Mutating an antibody Fv against human PPT2

The target is human lysosomal thioesterase PPT2: SYKPVIVVHGLFDSSYSFRHLLEYINETHPGTVVTVLDLFDGRESLRPLWEQVQGFREAVVPIMAKAPQGVHLICYSQGGLVCRALLSVMDDHNVDSFISLSSPQMGQYGDTDYLKWLFPTSMRSNLYRICYSPWGQEFSICNYWHDPHHDDLYLNASSFLALINGERDHPNATVWRKNFLRVGHLVLIGGPDDGVITPWQSSFFGFYDANETVLEMEEQLVYLRDSFGLKTLLARGAIVRCPMAGISHTAWHSNRTLYETCIEPWLS

The starting antibody Fv, numbered sequentially along each chain: VH: QVQLVQSGAEVKKPGSSVKVSCKASGGTFSSYAISWVRQAPGQGLEYLGYIIPIFGTANYNEKFKGRVTITADKSTSTAYMELSSLRSEDTAVYYCARVGYDSYGYEPFDYWGQGTMVTVSS VL: DVVMTQSPLSLPVTLGQPASISCRSSQSLVYSDGNTYLYWFQQRPGQSPRRLIYKVSNRDSGVPDRFSGSGSGTDFTLKISRVEAEDVGVYYCMQGTEWPYTFGQGTKLEIK

Predicted structure:
Amino acid sequence: SYKPVIVVHGLFDSSYSFRHLLEYINETHPGTVVTVLDLFDGRESLRPLWEQVQGFREAVVPIMAKAPQGVHLICYSQGGLVCRALLSVMDDHNVDSFISLSSPQMGQYGDTDYLKWLFPTSMRSNLYRICYSPWGQEFSICNYWHDPHHDDLYLNASSFLALINGERDHPNATVWRKNFLRVGHLVLIGGPDDGVITPWQSSFFGFYDANETVLEMEEQLVYLRDSFGLKTLLARGAIVRCPMAGISHTAWHSNRTLYETCIEPWLS
Amino acid sequence: QVQLVQSGAEVKKPGSSVKVSCKASGGTFSSYAISWVRQAPGQGLEYLGYIIPIFGTANYNEKFKGRVTITADKSTSTAYMELSSLRSEDTAVYYCARVGYDSYGYEPFDYWGQGTMVTVSS
Amino acid sequence: DVVMTQSPLSLPVTLGQPASISCRSSQSLVYSDGNTYLYWFQQRPGQSPRRLIYKVSNRDSGVPDRFSGSGSGTDFTLKISRVEAEDVGVYYCMQGTEWPYTFGQGTKLEIK
Repeated sequence: SYKPVIVVHGLFDSSYSFRHLLEYINETHPGTVVTVLDLFDGRESLRPLWEQVQGFREAVVPIMAKAPQGVHLICYSQGGLVCRALLSVMDDHNVDSFISLSSPQMGQYGDTDYLKWLFPTSMRSNLYRICYSPWGQEFSICNYWHDPHHDDLYLNASSFLALINGERDHPNATVWRKNFLRVGHLVLIGGPDDGVITPWQSSFFGFYDANETVLEMEEQLVYLRDSFGLKTLLARGAIVRCPMAGISHTAWHSNRTLYETCIEPWLS
Repeated sequence: QVQLVQSGAEVKKPGSSVKVSCKASGGTFSSYAISWVRQAPGQGLEYLGYIIPIFGTANYNEKFKGRVTITADKSTSTAYMELSSLRSEDTAVYYCARVGYDSYGYEPFDYWGQGTMVTVSS
Repeated sequence: DVVMTQSPLSLPVTLGQPASISCRSSQSLVYSDGNTYLYWFQQRPGQSPRRLIYKVSNRDSGVPDRFSGSGSGTDFTLKISRVEAEDVGVYYCMQGTEWPYTFGQGTKLEIK
């Protein structure tokens, strides 16, 4: 009756974090098979994102095979980047709704609680030195770090985000776009009180220019060039934007109003 | 100025383990990558792995994965390398070395520890 | 793993004469960012290694200008324009492009 739901967690996270989301799904969509993938938990979430994409790909194949009518993805924080790359590399995925739950889709440029003690006065202005090196790119945080003041380094050194965004040439870019465009709906969730995703508009494919002014999705070069299909999806009516104020980063999967407003309608 | 000081020489029996420390002074320890490199007598250099203390996890050379553990204690600015199930071929000088950022960017091994001789013999 | 091959492995040189050490990698050392992560280290007898050259051709501070590095792709060279007595030791190249990062076998420089 309802399509199976696959849940992908974020940085320093595990499957337990989604117990309330599971309850909400069971109440509104009884009988739905929900699988919260128990891979790359805790500190393993610092493994390179391409390694995570490969591991999650192996885990979703049998689930998708058992559900020829399609599945839904709910992907939280860093997990939303894993899921977007997954949809690009799988030519046989059958995802209807891709629900991106406060994910840094255009990157991250900000202090977070787990990083703020590292650079008490200049953390975000110095992380590019670590991240835009081979040593740093072996860690997931650096795979999507996006310093708007060192955009040339980002474009050249990012082993993940600049590639899946089509900001740097890749021989698979055309195939990745075709695969991603097979998704039925892209549901973007986030909000100004998140406190971790910086800018919070990254969850909606917005990001800083060199002056730290936020440019919205439709102002981004990747949108204008339709590098991985955002313009096509928007024209198709397949992009849903669901901003909600008053929700902190750790509360997106445990807020009933958020679930009912932004997630529930897309779990057909 | 950055300085890396390692713990003293060790003599170990096969099958046991050894833990070598590397204390950093100067600079910002949490922003380094602390690497471990060994050199068997009369031989070249071999990279074991590294840790970036701000991320709290290590990247290991697969050749040593399962036998090597690399950790860091930010409060004492000290990195540790522990090698288990020691064999005679593990006899070597073990170095820690910094990968850090400065005016050059994030570059390897501008500072090395003095080395720690580990001898594995029965 | 990327294999780094140095030649010669032993290099006797007359004091004051030039020396040249070759390093070849089993695959290109050009990283996705366009940089080439090739490094040179000197290890004097009884000492820890010391970095001389970073990213192919950039000399560290305090390294004499008689040392220079060059090359691209898979072929790299360290040159000493005039060998001095203090240059005795073993020279290693290292690649930092593909984990695990690997060293050449070393070239022992001696005054003959």

All structures here are computed models, and the binding outcomes drawn from them are predictions rather than measurements.

Round 1. Only variants that improve binding are worth keeping. Does heavy-chain alanine 33 to valine, with light-chain glutamate 98 to histidine, qualify?

Prediction: It doesn't; binding probably goes down, so the starting design remains the parent sequence. Val33 reaches target Trp135, which alanine does not steadily touch, while light-chain position 98 makes no lasting contact either way. The branched side chain may crowd the tryptophan.

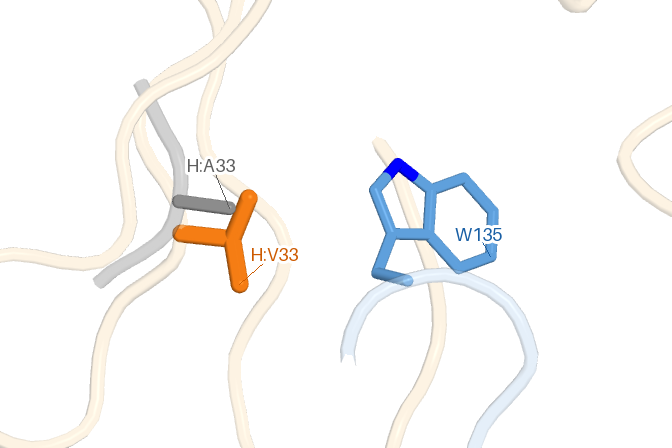
Heavy-chain alanine 33 (gray) to valine (orange), with target Trp135 (blue). In every panel, a dashed line is a polar contact in that particular model; a bond that most other predictions lack is treated as absent in the text.

Round 2. Would heavy-chain tyrosine 101 to tryptophan tighten or loosen the grip on the target?

Prediction: Probably loosen it, so tyrosine stays. Both rings rest against target Arg129, and the larger finds no new partner. Elsewhere, light-chain Ser32 gains a backbone hydrogen bond to target Arg168 and heavy-chain Thr57 leaves target Leu46, suggesting a shifted fit.

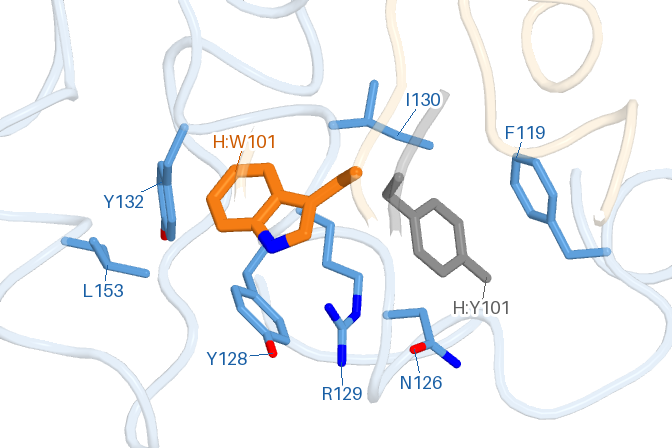
Heavy-chain tyrosine 101 to tryptophan, with target Tyr128, Arg129 and Ile130.

Round 3. If heavy-chain valine 99 to glycine and light-chain glutamate 98 to histidine were the only differences from the parent sequence, would binding remain the same?

Prediction: No, it would increase, and both mutations are carried forward. Glycine gives up valine's contact with target Trp135, and His98 has no steady partner. Less bulk may let the tryptophan settle better, although neither mutation is tested alone.

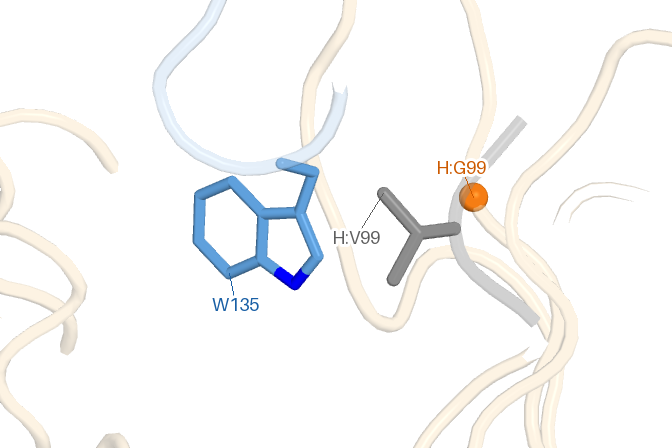
Heavy-chain valine 99 to glycine, with target Trp135.

Round 4. Suppose heavy-chain alanine 58 to threonine, light-chain histidine 98 to glutamine and light-chain tyrosine 101 to phenylalanine were present. Would this be a poorer binder?

Prediction: Yes, a poorer one, and the parent sequence stands. Phenylalanine lies against target Pro134 and Trp135 but lacks the hydroxyl that bonds tyrosine to the Pro134 backbone, a possible cost. Heavy-chain position 58 still only grazes target Phe139, and Gln98 engages nothing steadily.

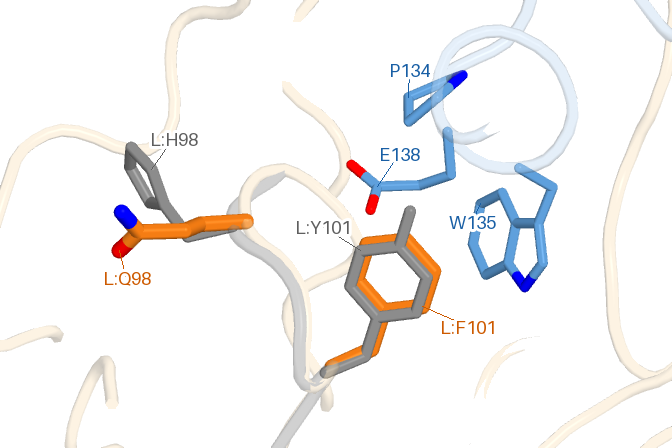
Light-chain tyrosine 101 to phenylalanine and histidine 98 to glutamine, with target Pro134, Trp135 and Glu138.

Round 5. Does heavy-chain asparagine 59 to arginine qualify as an improvement?

Prediction: It doesn't; binding is about flat, and asparagine stays. Asparagine hydrogen-bonds to target Arg47. Arginine forms salt bridges with target Glu51 and Glu138 and touches Pro48 and Phe139, but brings positive charge close to Arg47. Repulsion may cancel the attraction.

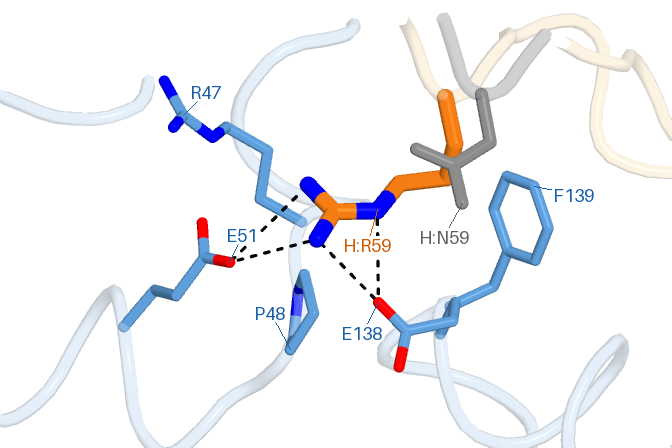
Heavy-chain asparagine 59 to arginine, with target Arg47, Glu51 and Glu138.

Round 6. Would heavy-chain serine 31 to aspartate and glycine 100 to serine tighten or loosen the grip?

Prediction: Tighten it, and both join the parent sequence. Ser31 only brushes target Met123 and Ile130, whereas aspartate sits against Met123. Position 100 has no steady contact before or after, though serine could stiffen its loop. Either mutation may be responsible.

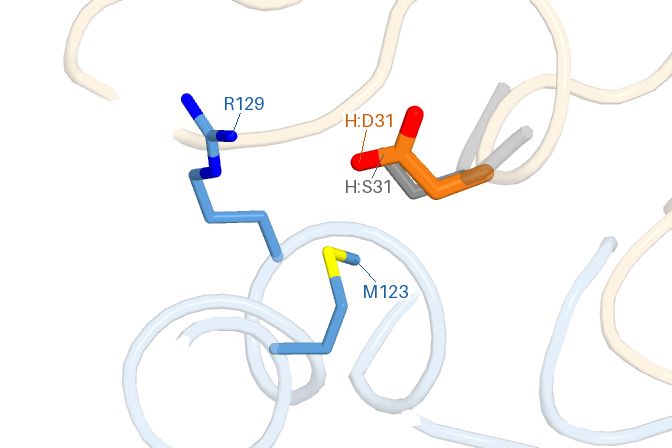
Heavy-chain serine 31 to aspartate, with target Met123 and Arg129.

Round 7. If heavy-chain aspartate 31 to serine and glycine 99 to valine were the only changes, would binding remain the same?

Prediction: No, it would decrease sharply, so neither is kept. Position 31 again merely skims target Met123, and valine makes no steady contact. Heavy-chain Tyr106 and Pro108 lose target Ile130 and Trp135 respectively, and light-chain Tyr101 loses its bond to target Pro134. Valine may be displacing the surrounding loops, but its share of the effect is uncertain.

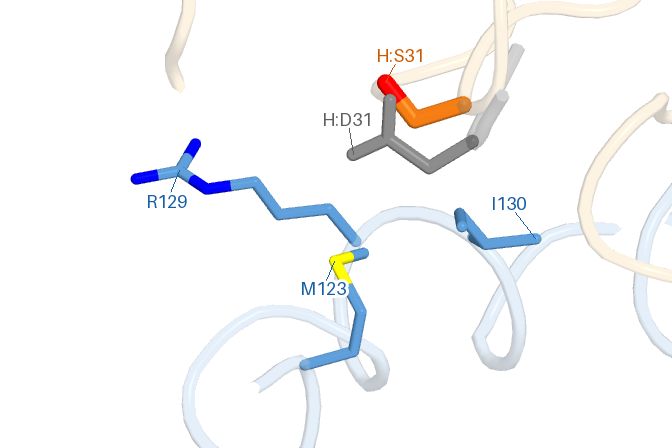
Heavy-chain aspartate 31 to serine, with target Met123, Arg129 and Ile130.

Round 8. Suppose heavy-chain alanine 33 to serine came with light-chain histidine 98 to lysine and tyrosine 101 to phenylalanine. Would the binder be poorer?

Prediction: Yes, slightly, and all three are dropped. Ser33 loses alanine's faint contact with target Ile130, and Lys98 has no steady partner. Phenylalanine again trades the bond to target Pro134 for nonpolar contact. A hydrogen bond gained between heavy-chain Tyr47 and target Trp135 may partly compensate.

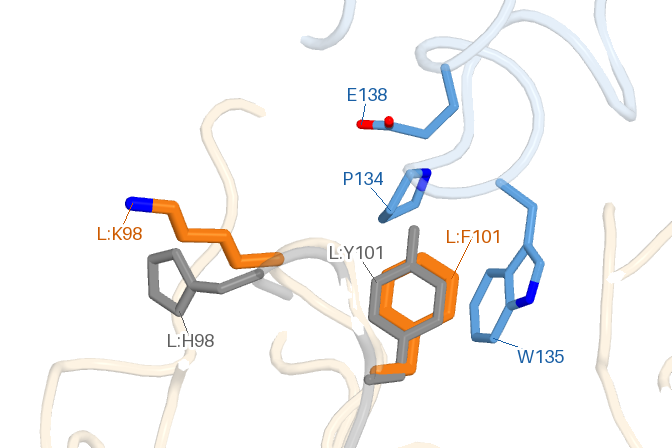
Light-chain tyrosine 101 to phenylalanine and histidine 98 to lysine, with target Pro134, Trp135 and Glu138.

Round 9. Do heavy-chain tyrosine 50 to phenylalanine and isoleucine 54 to tryptophan earn a place by improving binding?

Prediction: They don't; binding goes down. Isoleucine touches target Phe119, while tryptophan also covers Leu115, Leu118, Met123 and Leu127. Phe50 stays against target Trp135 and Phe139 but forfeits the hydrogen bond to the Trp135 backbone. That loss may outweigh the broader hydrophobic contact, or the bulky Trp54 may itself fit poorly.

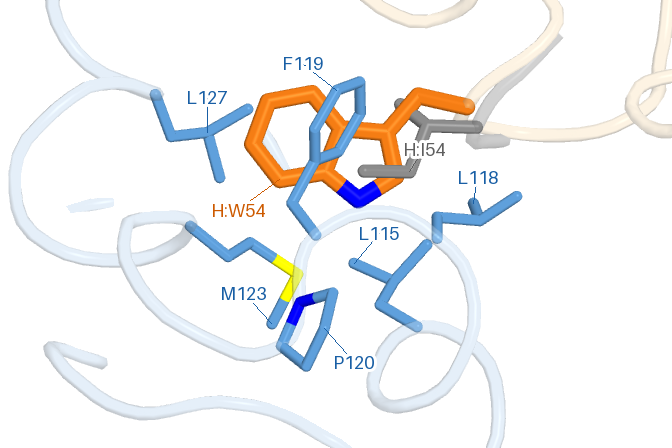
Heavy-chain isoleucine 54 to tryptophan, with target Leu115, Leu118, Phe119, Met123 and Leu127.

Round 10. Would heavy-chain asparagine 59 to glutamate, with light-chain histidine 98 to lysine and tyrosine 101 to phenylalanine, tighten or loosen the grip?

Prediction: Loosen it, leaving the parent sequence unchanged. Glu59 forms a salt bridge with target Arg47 but puts negative charge beside target Glu138, asparagine's hydrogen-bond partner here. The light-chain pair behaves as in round 8. Together with round 5, this suggests that either charge at position 59 meets a repelling neighbour.

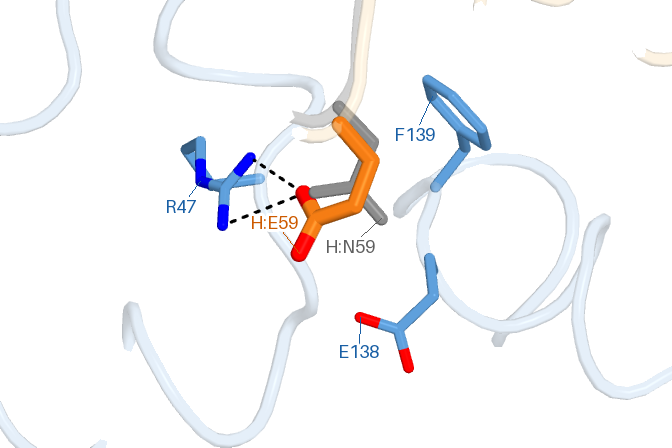
Heavy-chain asparagine 59 to glutamate, with target Arg47, Glu138 and Phe139.

Round 11. With heavy-chain serine 103 to aspartate, plus light-chain histidine 98 to lysine and tyrosine 101 to phenylalanine, would binding remain the same?

Prediction: No, it would increase slightly, and all three are carried forward. Neither Asp103 nor Lys98 steadily touches the target, and Phe101 again meets target Pro134 and Trp135 without the hydrogen bond. That tryptophan gains heavy-chain Tyr47 and light-chain Met94 as partners but loses light-chain Tyr37 and Tyr39. The contacts do not clearly explain the gain.

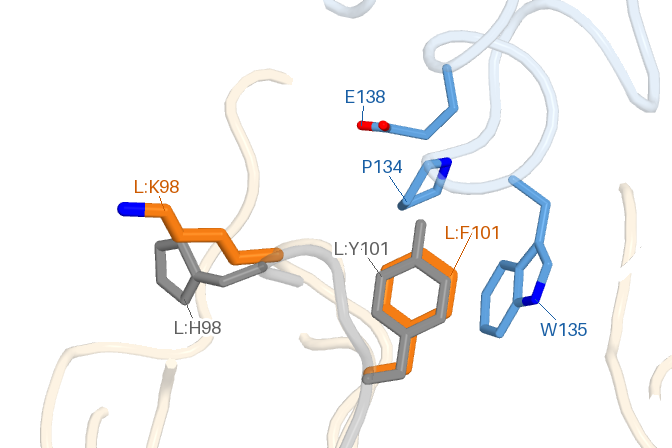
Light-chain tyrosine 101 to phenylalanine and histidine 98 to lysine, with target Pro134, Trp135 and Glu138.

Round 12. Suppose heavy-chain tyrosine 50 to histidine and aspartate 103 to serine were present. Would the binder be poorer?

Prediction: Yes, a poorer one, so neither is adopted. Histidine keeps the bond to the backbone of target Trp135 and still touches Trp135 and Phe139, adding Glu138. Position 103 remains unengaged. The hydrogen bond alone may be insufficient without tyrosine's larger ring.

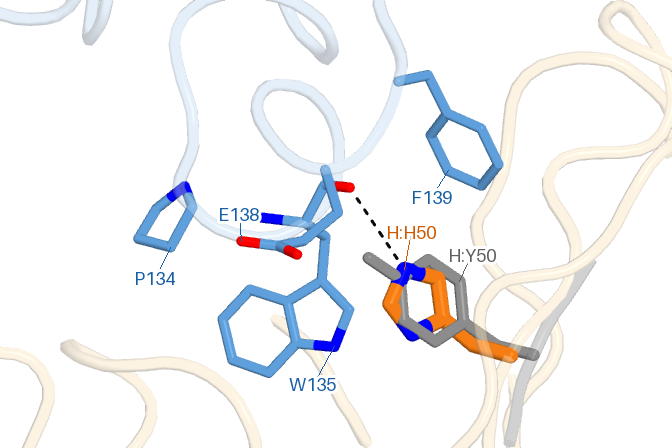
Heavy-chain tyrosine 50 to histidine, with target Trp135, Glu138 and Phe139.

Round 13. Do heavy-chain aspartate 103 to serine and tyrosine 104 to threonine qualify as an improvement?

Prediction: They don't; binding is about flat, and the parent sequence stands. Neither position holds the target before or after, which may explain the tolerance despite some contacts shifting elsewhere. Asp103 does not appear essential.

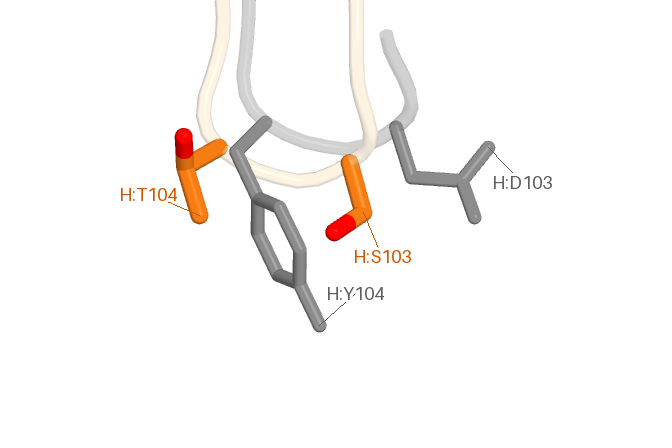
Heavy-chain aspartate 103 to serine and tyrosine 104 to threonine, with no target residue near enough to show.

Round 14. Would heavy-chain isoleucine 52 to methionine, with light-chain tyrosine 31 to methionine and glycine 96 to tryptophan, tighten or loosen the grip?

Prediction: Loosen it greatly, and none is kept. Met52 preserves contact with target Ile130 and Phe139, but Met31 loses tyrosine's hold on target Pro134. Trp96 presses against target Ser133, Pro134 and Trp135, where glycine made only light contact. Losing the ring against proline and crowding this patch are both plausible causes.

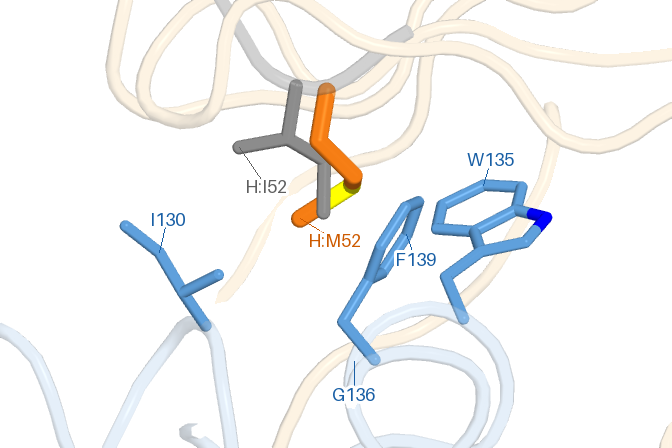
Heavy-chain isoleucine 52 to methionine, with target Ile130, Trp135 and Phe139.

Round 15. If heavy-chain threonine 57 to glycine, glutamate 62 to glutamine and aspartate 103 to serine were the only differences, would binding remain the same?

Prediction: Yes, roughly, so the parent sequence is retained. Glycine hardly reaches threonine's partners, target Arg43, Leu46 and Phe139, and positions 62 and 103 have no steady contacts. New contacts from heavy-chain Ile54 to target Leu127 and heavy-chain Lys74 to target Leu118 may offset the loss.

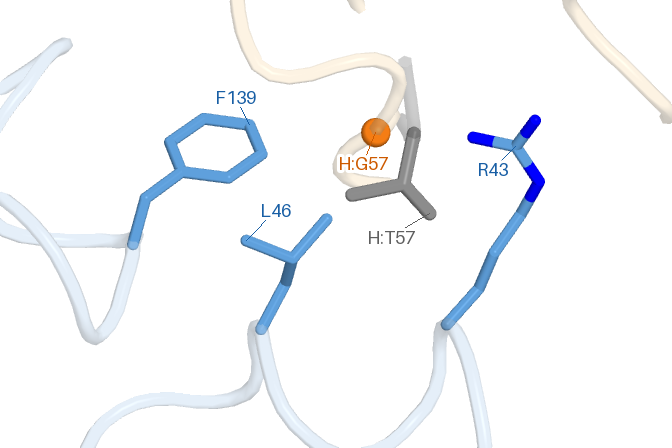
Heavy-chain threonine 57 to glycine, with target Arg43, Leu46 and Phe139.

The best design comes from round 11 and is predicted to bind far better than the start, with a confidently modelled interface. Its new residues are heavy-chain Asp31, Gly99, Ser100 and Asp103, and light-chain Lys98 and Phe101.

Its sequence is: VH: QVQLVQSGAEVKKPGSSVKVSCKASGGTFSDYAISWVRQAPGQGLEYLGYIIPIFGTANYNEKFKGRVTITADKSTSTAYMELSSLRSEDTAVYYCARGSYDDYGYEPFDYWGQGTMVTVSS VL: DVVMTQSPLSLPVTLGQPASISCRSSQSLVYSDGNTYLYWFQQRPGQSPRRLIYKVSNRDSGVPDRFSGSGSGTDFTLKISRVEAEDVGVYYCMQGTKWPFTFGQGTKLEIK

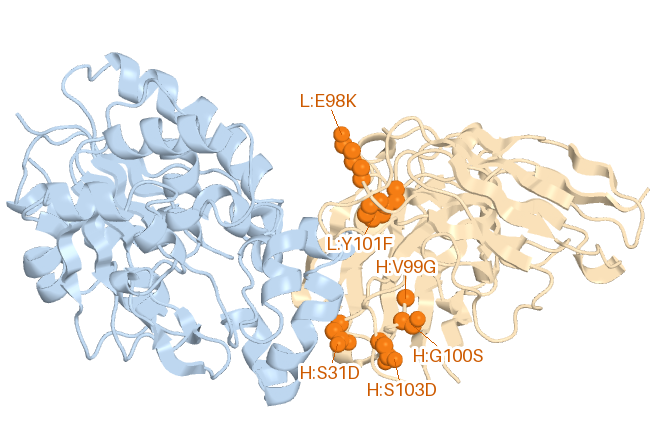
The final complex, with the target pale blue, the binder pale orange and side chains that differ from the start as orange spheres.

The predictions favor aromatic side chains around target Pro134, Trp135 and Phe139: heavy-chain Tyr47 and Tyr50, offering hydrogen bonds as well as rings, light-chain Tyr31, and tyrosine or phenylalanine at light-chain 101. Nonpolar heavy-chain Ile52, Ile54 and Phe55 cover the neighbouring hydrophobic surface, while heavy-chain Tyr101 and Tyr106 meet target Ile130. Neutral heavy-chain Asn59 suits the gap between target Arg47 and Glu138, and heavy-chain Asp31 and Ser100 are favored as a pair.

They also favor leaving room near target Trp135, with small residues at heavy-chain 33 and 99 and light-chain 96, although these inferences rest on combined mutations. They argue against adding bulk there or replacing heavy-chain Tyr50, and show no benefit from a charge at heavy-chain 59.